The target is a KTSC domain-containing protein from Paenibacillus, and the sequence used here may represent just one of its domains. The binder is an antibody Fv, with residues numbered sequentially along each chain rather than by an antibody convention.

Target sequence: MKPNMLFIGSKQIDYVQYDEASGQLYIHYATGRTDAYCSVSPHWYERLLHSENRYDDVVQLTVRSRSESSDQRAVSVDRGSRSN

Starting design: VH: QVQLTESGPGLVAPSQSLSITCTVSGFSLTNSIVHWVRQPPGKGLEWLVVILLNDFTAYNSALKSRLSISKDNSKSQVFLKMNSLQTDDTAMYYCARLGLRGYWGQGTTLTVSS VL: DIELTQSPATLSVTPGDSVSLSCRASQSVSRLLHWYQQKSHESPRLLIKYADERLSGIPSRFSGSGSGTDFTLSINSVETEDFGMYFCQQMYSTPLTFGGGTKLEIK

The two are predicted to dock like this:
């Protein structure tokens, strides 16, 4: 997985960032809010890299994560520990 | 009102390093990402790098070995450093918010000349 | 890297003419294609985002179309303030890339 970030380009979601080592996907919203999702496979992220509709795929991840478990969403984790 | 303002050295000798500062106002670096883009005189635009909210970066791979980017949220500043300058690095250097909103600074000229 | 090829390199027109500027991507960029205007000695100005969404404050004579690999910026009835450079930019994959530009100049 060469690129570790993808622009989504919707009015709601600016970009996502994937940390392959931890399996976490960070969703950066246009508002500046960041949510983290755990247990995101490299295979899923690879499909997202080549998706024609990245927004829908990301939204589907967030919906599926809520319906499967309320704890599938990881706590916020600061990469680089910049501000807490 | 969103503003980005670049400042840099203007003239630099070959093989030296560049350091350019982007000072922002009207928005916070804690919730917005900033890109660097350059434009050689009379030519097109070349994307250089972006710094993300969590300080991760994405670089133009052709320039990655010579570029670094950092920021200081408390000073509202983003810093670009480029090493091993050559004459073809002569360009206008911009910081920008690309994508949804499209805000650009006025740019700062770098000339690399003996 | 995704290469963007703009054509023509130069368009010489009289105010009042209508023109179309082409941008072709070396692979699909979906709709993540933006158009900028750049006048002499100025920063780029975002005109159209996501292929066809005009930004607030951009005159309605500007419009964008296309998806995938072939994109068009149209200017209906060119005005004197429209002369300058026009660039397309893809935001689908890093590195982000710009087209080489089309110069719109007075005939």
């Amino acid at each position: 997985m060469k690129p570790n970030m993808l622009f989504i380009g919707s009015k709601q979601i600016d970009y996502v960032q994937y940390d392959e080592a931890s399996g976490q996907l960070y969703i950066h919203y246009a508002t500046g809010r960041t949510d983290a999702y755990c247990s995101v496979s490299p295979h899923w992220y690879e499909r997202l890299l080549h998706s024609e509709n990245r927004y829908d795929d990301v939204v589907q991840l967030t919906v599926r994560s809520r319906s499967e478990s309320s704890d599938q969403r990881a706590v916020s984790v600061d990469r680089g520990s910049r501000s807490n | 009102q969103v503003q980005l303002t670049e400042s840099g050295p203007g003239l630099v000798a070959p093989s030296q390093s560049l350091s350019i500062t982007c000072t922002v106002s009207g928005f916070s670096l804690t919730n917005s990402i900033v890109h660097w883009v350059r434009q050689p005189p009379g030519k097109g635009l070349e994307w250089l790098v972006v710094i993300l909210l969590n300080d991760f970066t994405a670089y133009n791979s052709a320039l990655k070995s010579r570029l670094s980017i950092s920021k200081d949220n408390s000073k509202s500043q983003v810093f670009l450093k480029m090493n091993s300058l050559q004459t073809d690095d002569t360009a206008m250097y911009y910081c920008a918010r690309l994508g949804l909103r499209g805000y650009w600074g006025q740019g700062t000229t770098l000339t690399v000349s003996s | 890297d995704i290469e963007l090829t703009q054509s023509p390199a130069t368009l010489s027109v009289t105010p009042g003419d209508s023109v179309s500027l082409s941008c072709r991507a070396s692979q699909s960029v979906s709709r993540l294609l933006h158009w900028y205007q750049q006048k002499s000695h100025e920063s780029p100005r975002l005109l159209i985002k996501y292929a066809d969404e005009r930004l607030s404050g951009i005159p309605s004579r500007f419009s964008g179309s296309g998806s995938g690999t072939d994109f068009t910026l149209s200017i209906n009835s060119v005005e004197t303030e429209d002369f300058g450079m026009y660039f397309c930019q893809q935001m689908y994959s890093t590195p982000l890339t710009f087209g080489g530009g089309t110069k719109l100049e007075i005939k």

The site centers on the target's strand residues Met5, Phe7, Tyr15 and Gln17, and extends to Gly9 and Glu52 in loops and Arg54 in a helix. The heavy chain lies against the strands, while the light chain reaches from Phe7 to the loops and helix. All structures and effects on binding described here come from computation, not experiment. Each mutant is compared with the reference, the best design up to that point, which is initially the starting design.

## Light-chain L32P

Light-chain Leu32, in CDR-L1, only grazes the target's Phe7 and Ile8. With L32P, the modelled interaction gets weaker. The mutant cannot be placed reliably on the target, so its contacts are unknown. Proline restricts the backbone and lacks an amide hydrogen, which may disturb the loop.

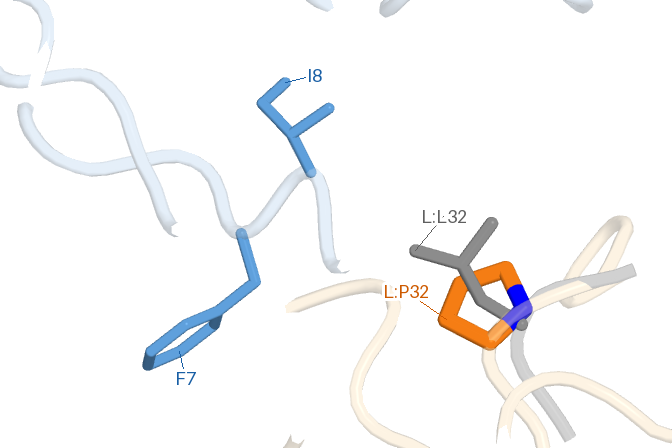
Light-chain L32P near Phe7 and Ile8, with the old side chain in gray, the new one in orange and target residues in blue. These views use one predicted model apiece and draw its polar contacts as dashes; some don't hold up in repeat predictions, and the text doesn't count them.

## Heavy-chain L52A

In CDR-H2, heavy-chain Leu52 rests against the target's Met5, Tyr15 and Gln17. The L52A mutant is expected to be a weaker binder. Its position on the target is uncertain, but a methyl group probably cannot fill the space that leucine occupies among these side chains.

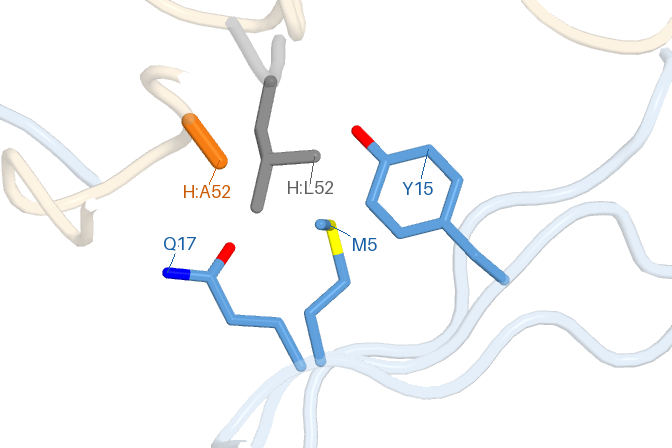
Heavy-chain L52A with target Met5, Tyr15 and Gln17.

## Heavy-chain L52F

L52F puts an aromatic ring in place of the same leucine, which contacts the target's Met5, Tyr15 and Gln17. This mutant is inferior by the score, and no dependable binding geometry emerges. Since both a smaller and a larger hydrophobic residue fall short, shape seems to matter here as well as hydrophobicity.

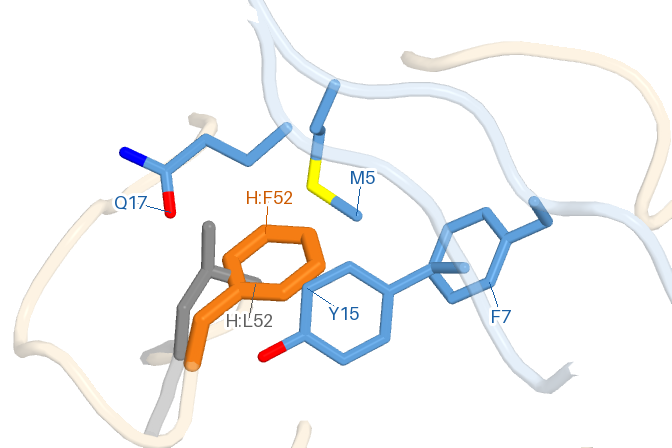
Heavy-chain L52F, laid onto the earlier design's pose, with target Met5, Phe7, Tyr15 and Gln17.

## Light-chain Y50H

The ring of light-chain Tyr50, in CDR-L2, lies against the target's Gly9. Y50H makes the modelled interaction weaker and leaves the arrangement of the complex in doubt. Glycine exposes its backbone to a flat partner, and the smaller, more polar histidine ring may cover that surface less well.

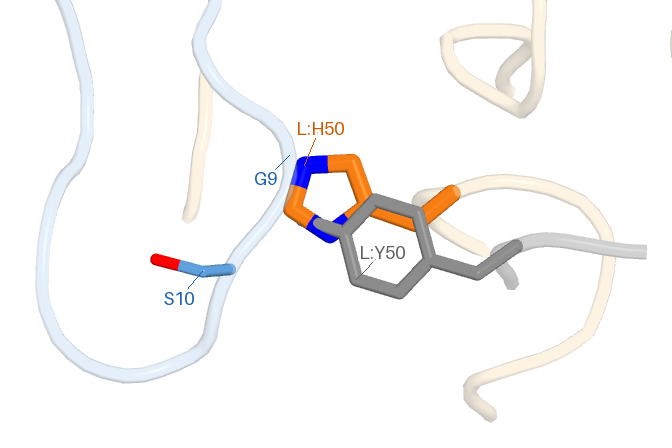
Light-chain Y50H beside target Gly9 and Ser10.

## Heavy-chain L98M

Heavy-chain Leu98, in CDR-H3, has no consistent contact with the target. With L98M, the design is expected to be a stronger binder, and it becomes the reference. Met98 only brushes the target's Phe7 and Asp14, but the backbone of nearby heavy-chain Leu100 gains a hydrogen bond to Asp14. The benefit may therefore be indirect, with the flexible, unbranched methionine letting the loop settle against the target.

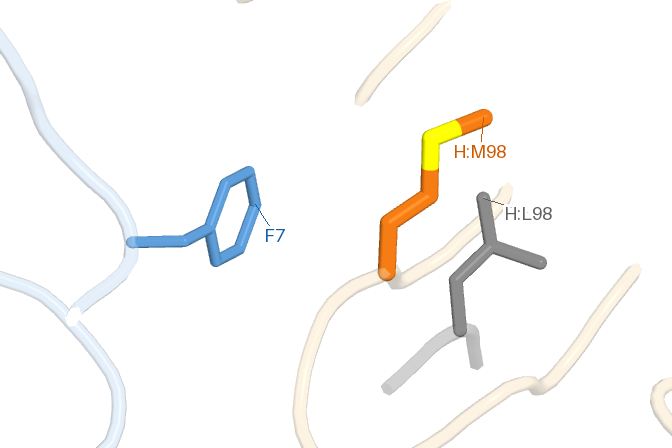
Heavy-chain L98M near target Phe7.

## Heavy-chain L52W

In the reference, which now carries L98M, heavy-chain Leu52 contacts the target's Met5 and Gln17. Replacing it with tryptophan, L52W, makes the modelled interaction much weaker. The mutant has no trustworthy placement, and the indole is probably too bulky for this spot. Together with the alanine and phenylalanine results, this suggests a space suited to a medium-sized aliphatic side chain.

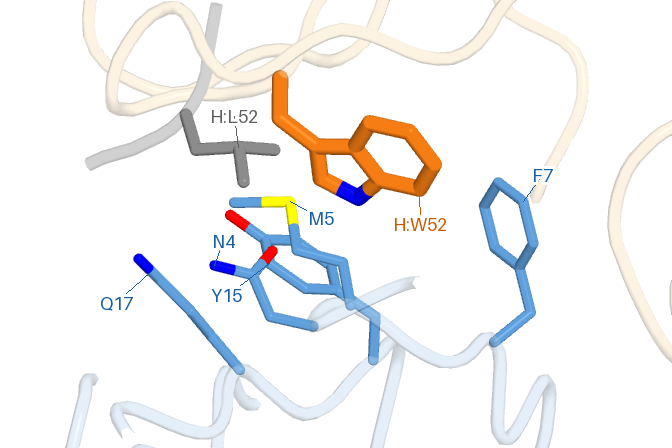
Heavy-chain L52W with target Asn4, Met5, Phe7, Tyr15 and Gln17.

## Light-chain E53Q

Light-chain Glu53, in CDR-L2, makes only marginal contact with the target's Lys11. The E53Q mutant is superior by the score, and the replacement is carried forward with L98M. Gln53 lightly touches Gly9 and Lys11, which does little to explain the gain. Removing a negative charge near a lysine might seem unfavorable, but the glutamate forms no steady salt bridge, and a neutral amide may cost less to shield partly from water.

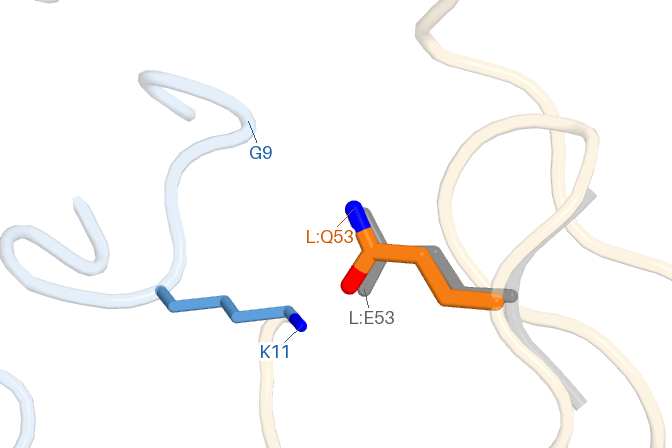
Light-chain E53Q near target Gly9 and Lys11.

## Heavy-chain I33L

Heavy-chain Ile33, in CDR-H1, sits against the target's Tyr15. When I33L moves the branch point of this side chain, the modelled interaction gets weaker. Leu33 still contacts Tyr15, but heavy-chain His35 loses its packing against the target's Phe7. Isoleucine's particular shape may help seat the neighboring residues on the strands.

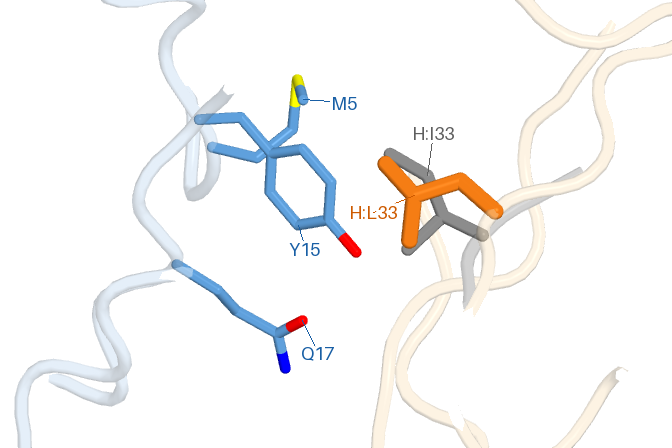
Heavy-chain I33L with target Met5, Tyr15 and Gln17.

## Light-chain Y92T

Light-chain Tyr92, in CDR-L3, hydrogen-bonds to the backbone of the target's Leu49, lies along Arg54 and bonds to that arginine through its own backbone. The Y92T mutant is expected to be a much weaker binder. Where it sits on the target is unresolved. Threonine is short, polar and branched next to the backbone, so it may cover this helical patch poorly or distort the loop that bonds to Arg54.

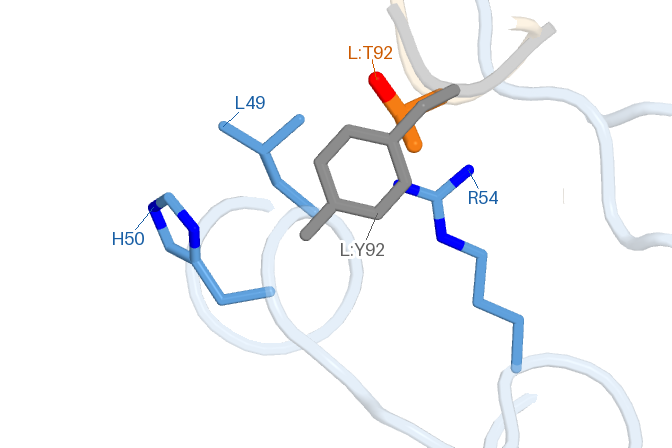
Light-chain Y92T with target Leu49, His50 and Arg54.

## Heavy-chain G99D

Heavy-chain Gly99, in CDR-H3, is just within reach of the target's Phe7 and Asp14. By the score, G99D is far inferior. Asp99 contacts Asp14, Tyr15 and His28 and hydrogen-bonds to His28, but its negative charge lies close to that of Asp14, and the binder shifts.

In the new position, light-chain Leu32 and Tyr50 meet Phe7, and light-chain Lys49 forms a salt bridge with Asp14. The heavy chain, however, loses the packing of His35 on Phe7 and of Leu100 on Lys11, along with the backbone hydrogen bond from Thr57 to Asn4. Charge repulsion and added bulk probably force a rearrangement that the new contacts cannot repay.

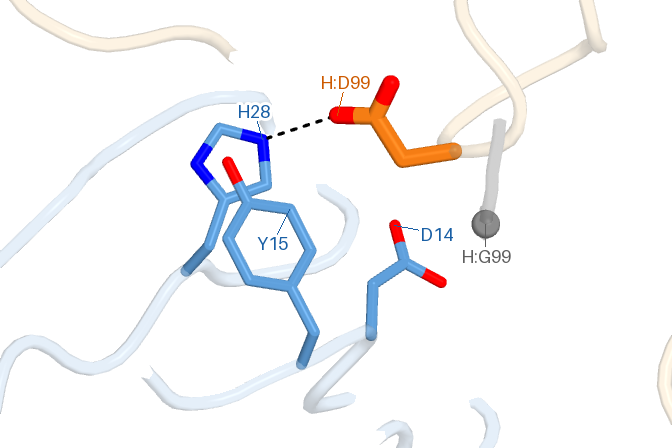
Heavy-chain G99D with target Asp14, Tyr15 and His28, the old binder laid onto the new pose.

## Light-chain M91G

Light-chain Met91, in CDR-L3, is one of several residues pressed against the target's Phe7. With M91G, the modelled interaction gets much weaker, and the complex cannot be predicted with confidence. Removing the side chain likely opens a gap beside the phenyl ring and may also loosen the loop.

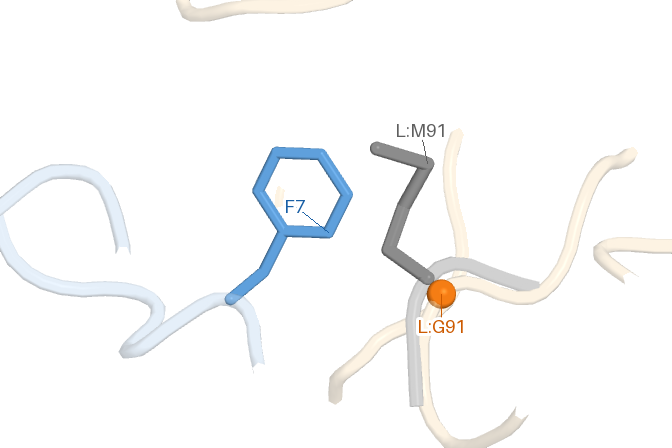
Light-chain M91G, laid onto the earlier design's pose, with target Phe7.

## Light-chain L32Y

In the current reference, light-chain Leu32 contacts the target's Arg54. The L32Y mutant is far inferior by the score and has no well-defined binding mode. Tyrosine can stack against arginine, but there may be too little room for its ring here. The proline and tyrosine results both suggest that this position is sensitive to shape.

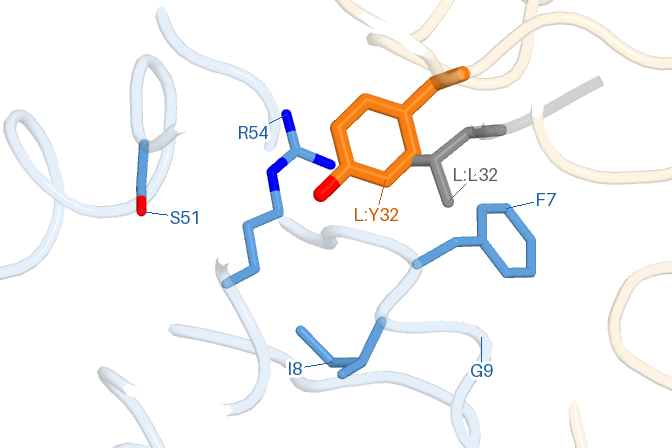
Light-chain L32Y with target Phe7, Ile8, Gly9, Ser51 and Arg54.

## Heavy-chain N54F

Heavy-chain Asn54, in CDR-H2, forms a hydrogen bond with the target's Tyr26 in the reference. N54F makes the modelled interaction stronger and joins L98M and E53Q in the new reference. Phe54 gives up the hydrogen bond and instead packs against Tyr26 and Val77. Burying these aromatic and aliphatic surfaces is probably worth more than a polar contact for which water can compete.

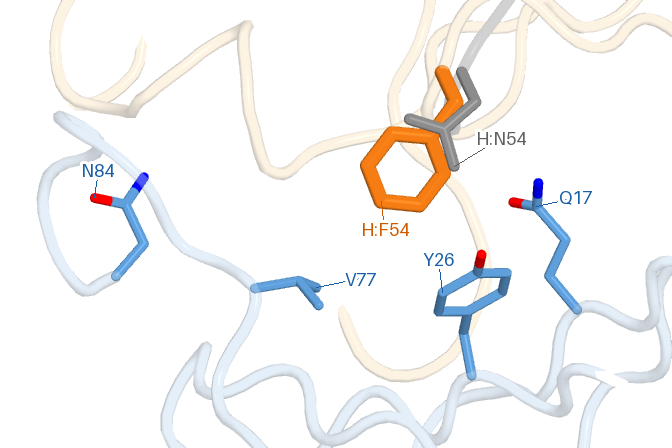
Heavy-chain N54F with target Gln17, Tyr26, Val77 and Asn84.

## Light-chain Y92L

Y92L replaces light-chain Tyr92, which still bonds to the backbone of the target's Leu49 and both packs against and bonds to Arg54. The modelled interaction is essentially unchanged, and the reference keeps tyrosine. Leu92 retains only the backbone hydrogen bond to Arg54, while light-chain Gln53 gains packing against the target's Lys11. The tyrosine's ring and hydroxyl thus appear dispensable in this design. Leucine may support the backbone geometry better than threonine does, although the two are tested in different references.

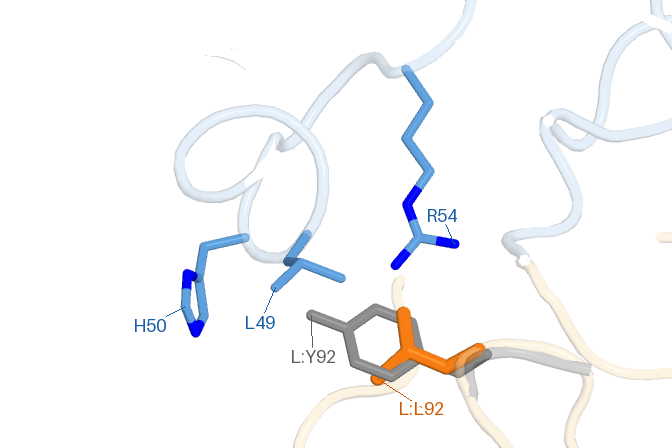
Light-chain Y92L with target Leu49, His50 and Arg54.

## Light-chain Y50A

Y50A removes the ring of light-chain Tyr50, which covers the target's Gly9. The mutant is expected to be a much weaker binder. Ala50 hardly reaches Gly9, and the losses spread across the interface. Heavy-chain Asn31 no longer hydrogen-bonds to the target's Thr34 or the Gly32 backbone, and heavy-chain Leu53 loses its packing on Gln17. In line with the histidine result, the broad tyrosine ring may help set the orientation of the whole Fv.

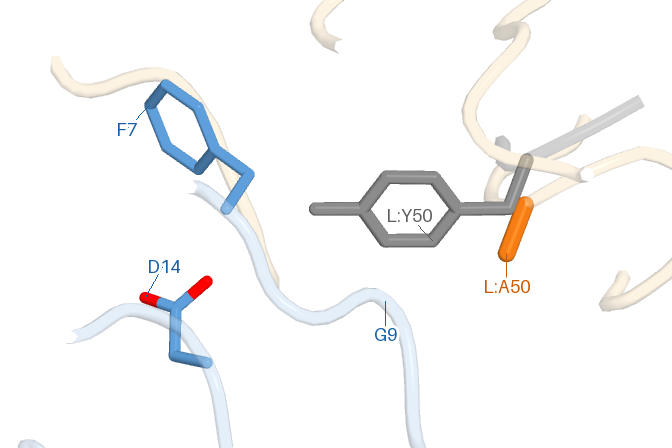
Light-chain Y50A with target Phe7, Gly9 and Asp14.

## Heavy-chain S28G

Heavy-chain Ser28, in CDR-H1, makes no lasting contact with the target. S28G is about equal to the reference by the score and is not retained. Gly28 also has no regular partner, consistent with a position that contributes little to the interface.

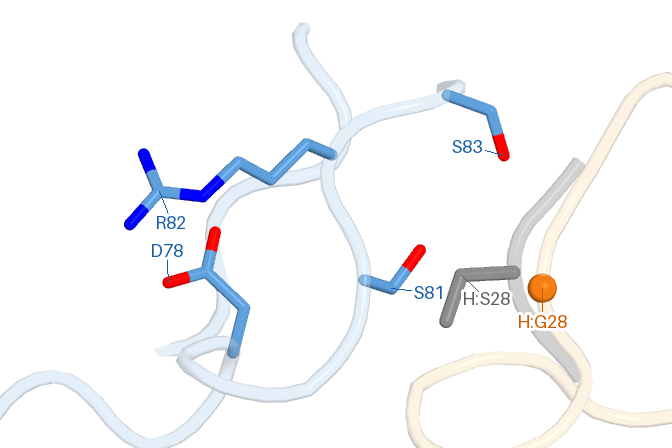
Heavy-chain S28G with target Asp78, Ser81, Arg82 and Ser83.

## The final design and the target's preferences

The best design combines heavy-chain L98M and N54F with light-chain E53Q. It is expected to be a much stronger binder than the starting design, and its interface is predicted with confidence.

Final design: VH: QVQLTESGPGLVAPSQSLSITCTVSGFSLTNSIVHWVRQPPGKGLEWLVVILLFDFTAYNSALKSRLSISKDNSKSQVFLKMNSLQTDDTAMYYCARMGLRGYWGQGTTLTVSS VL: DIELTQSPATLSVTPGDSVSLSCRASQSVSRLLHWYQQKSHESPRLLIKYADQRLSGIPSRFSGSGSGTDFTLSINSVETEDFGMYFCQQMYSTPLTFGGGTKLEIK

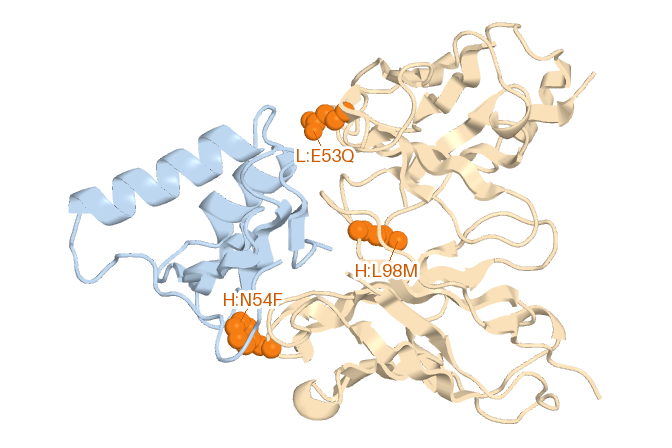
The final complex, with the target in pale blue, the binder in pale orange and the side chains that differ from the start as orange spheres.

The predictions favor closely fitted, largely hydrophobic cover for the target's strands. Phe7 is surrounded by light-chain Met91 and Leu96 and heavy-chain His35, while Tyr15 prefers isoleucine to leucine at heavy-chain 33. Met5 and Gln17 suit a medium-sized leucine at heavy-chain 52, and Tyr26 and Val77 suit an aromatic ring at heavy-chain 54.

Near the target's Asp14, the models favor methionine at heavy-chain 98, glycine at 99 and a backbone hydrogen bond from Leu100. Gly9 is best covered by tyrosine at light-chain 50, with neutral glutamine nearby at 53. Arg54 is served by leucine at light-chain 32 and by the backbone of light-chain 92, where tyrosine or leucine is accepted.

The predictions argue against a negative charge beside Asp14, aromatic bulk at heavy-chain 52 or light-chain 32, proline at light-chain 32 and threonine at light-chain 92. They also disfavor shrinking heavy-chain Leu52 or light-chain Tyr50 or Met91.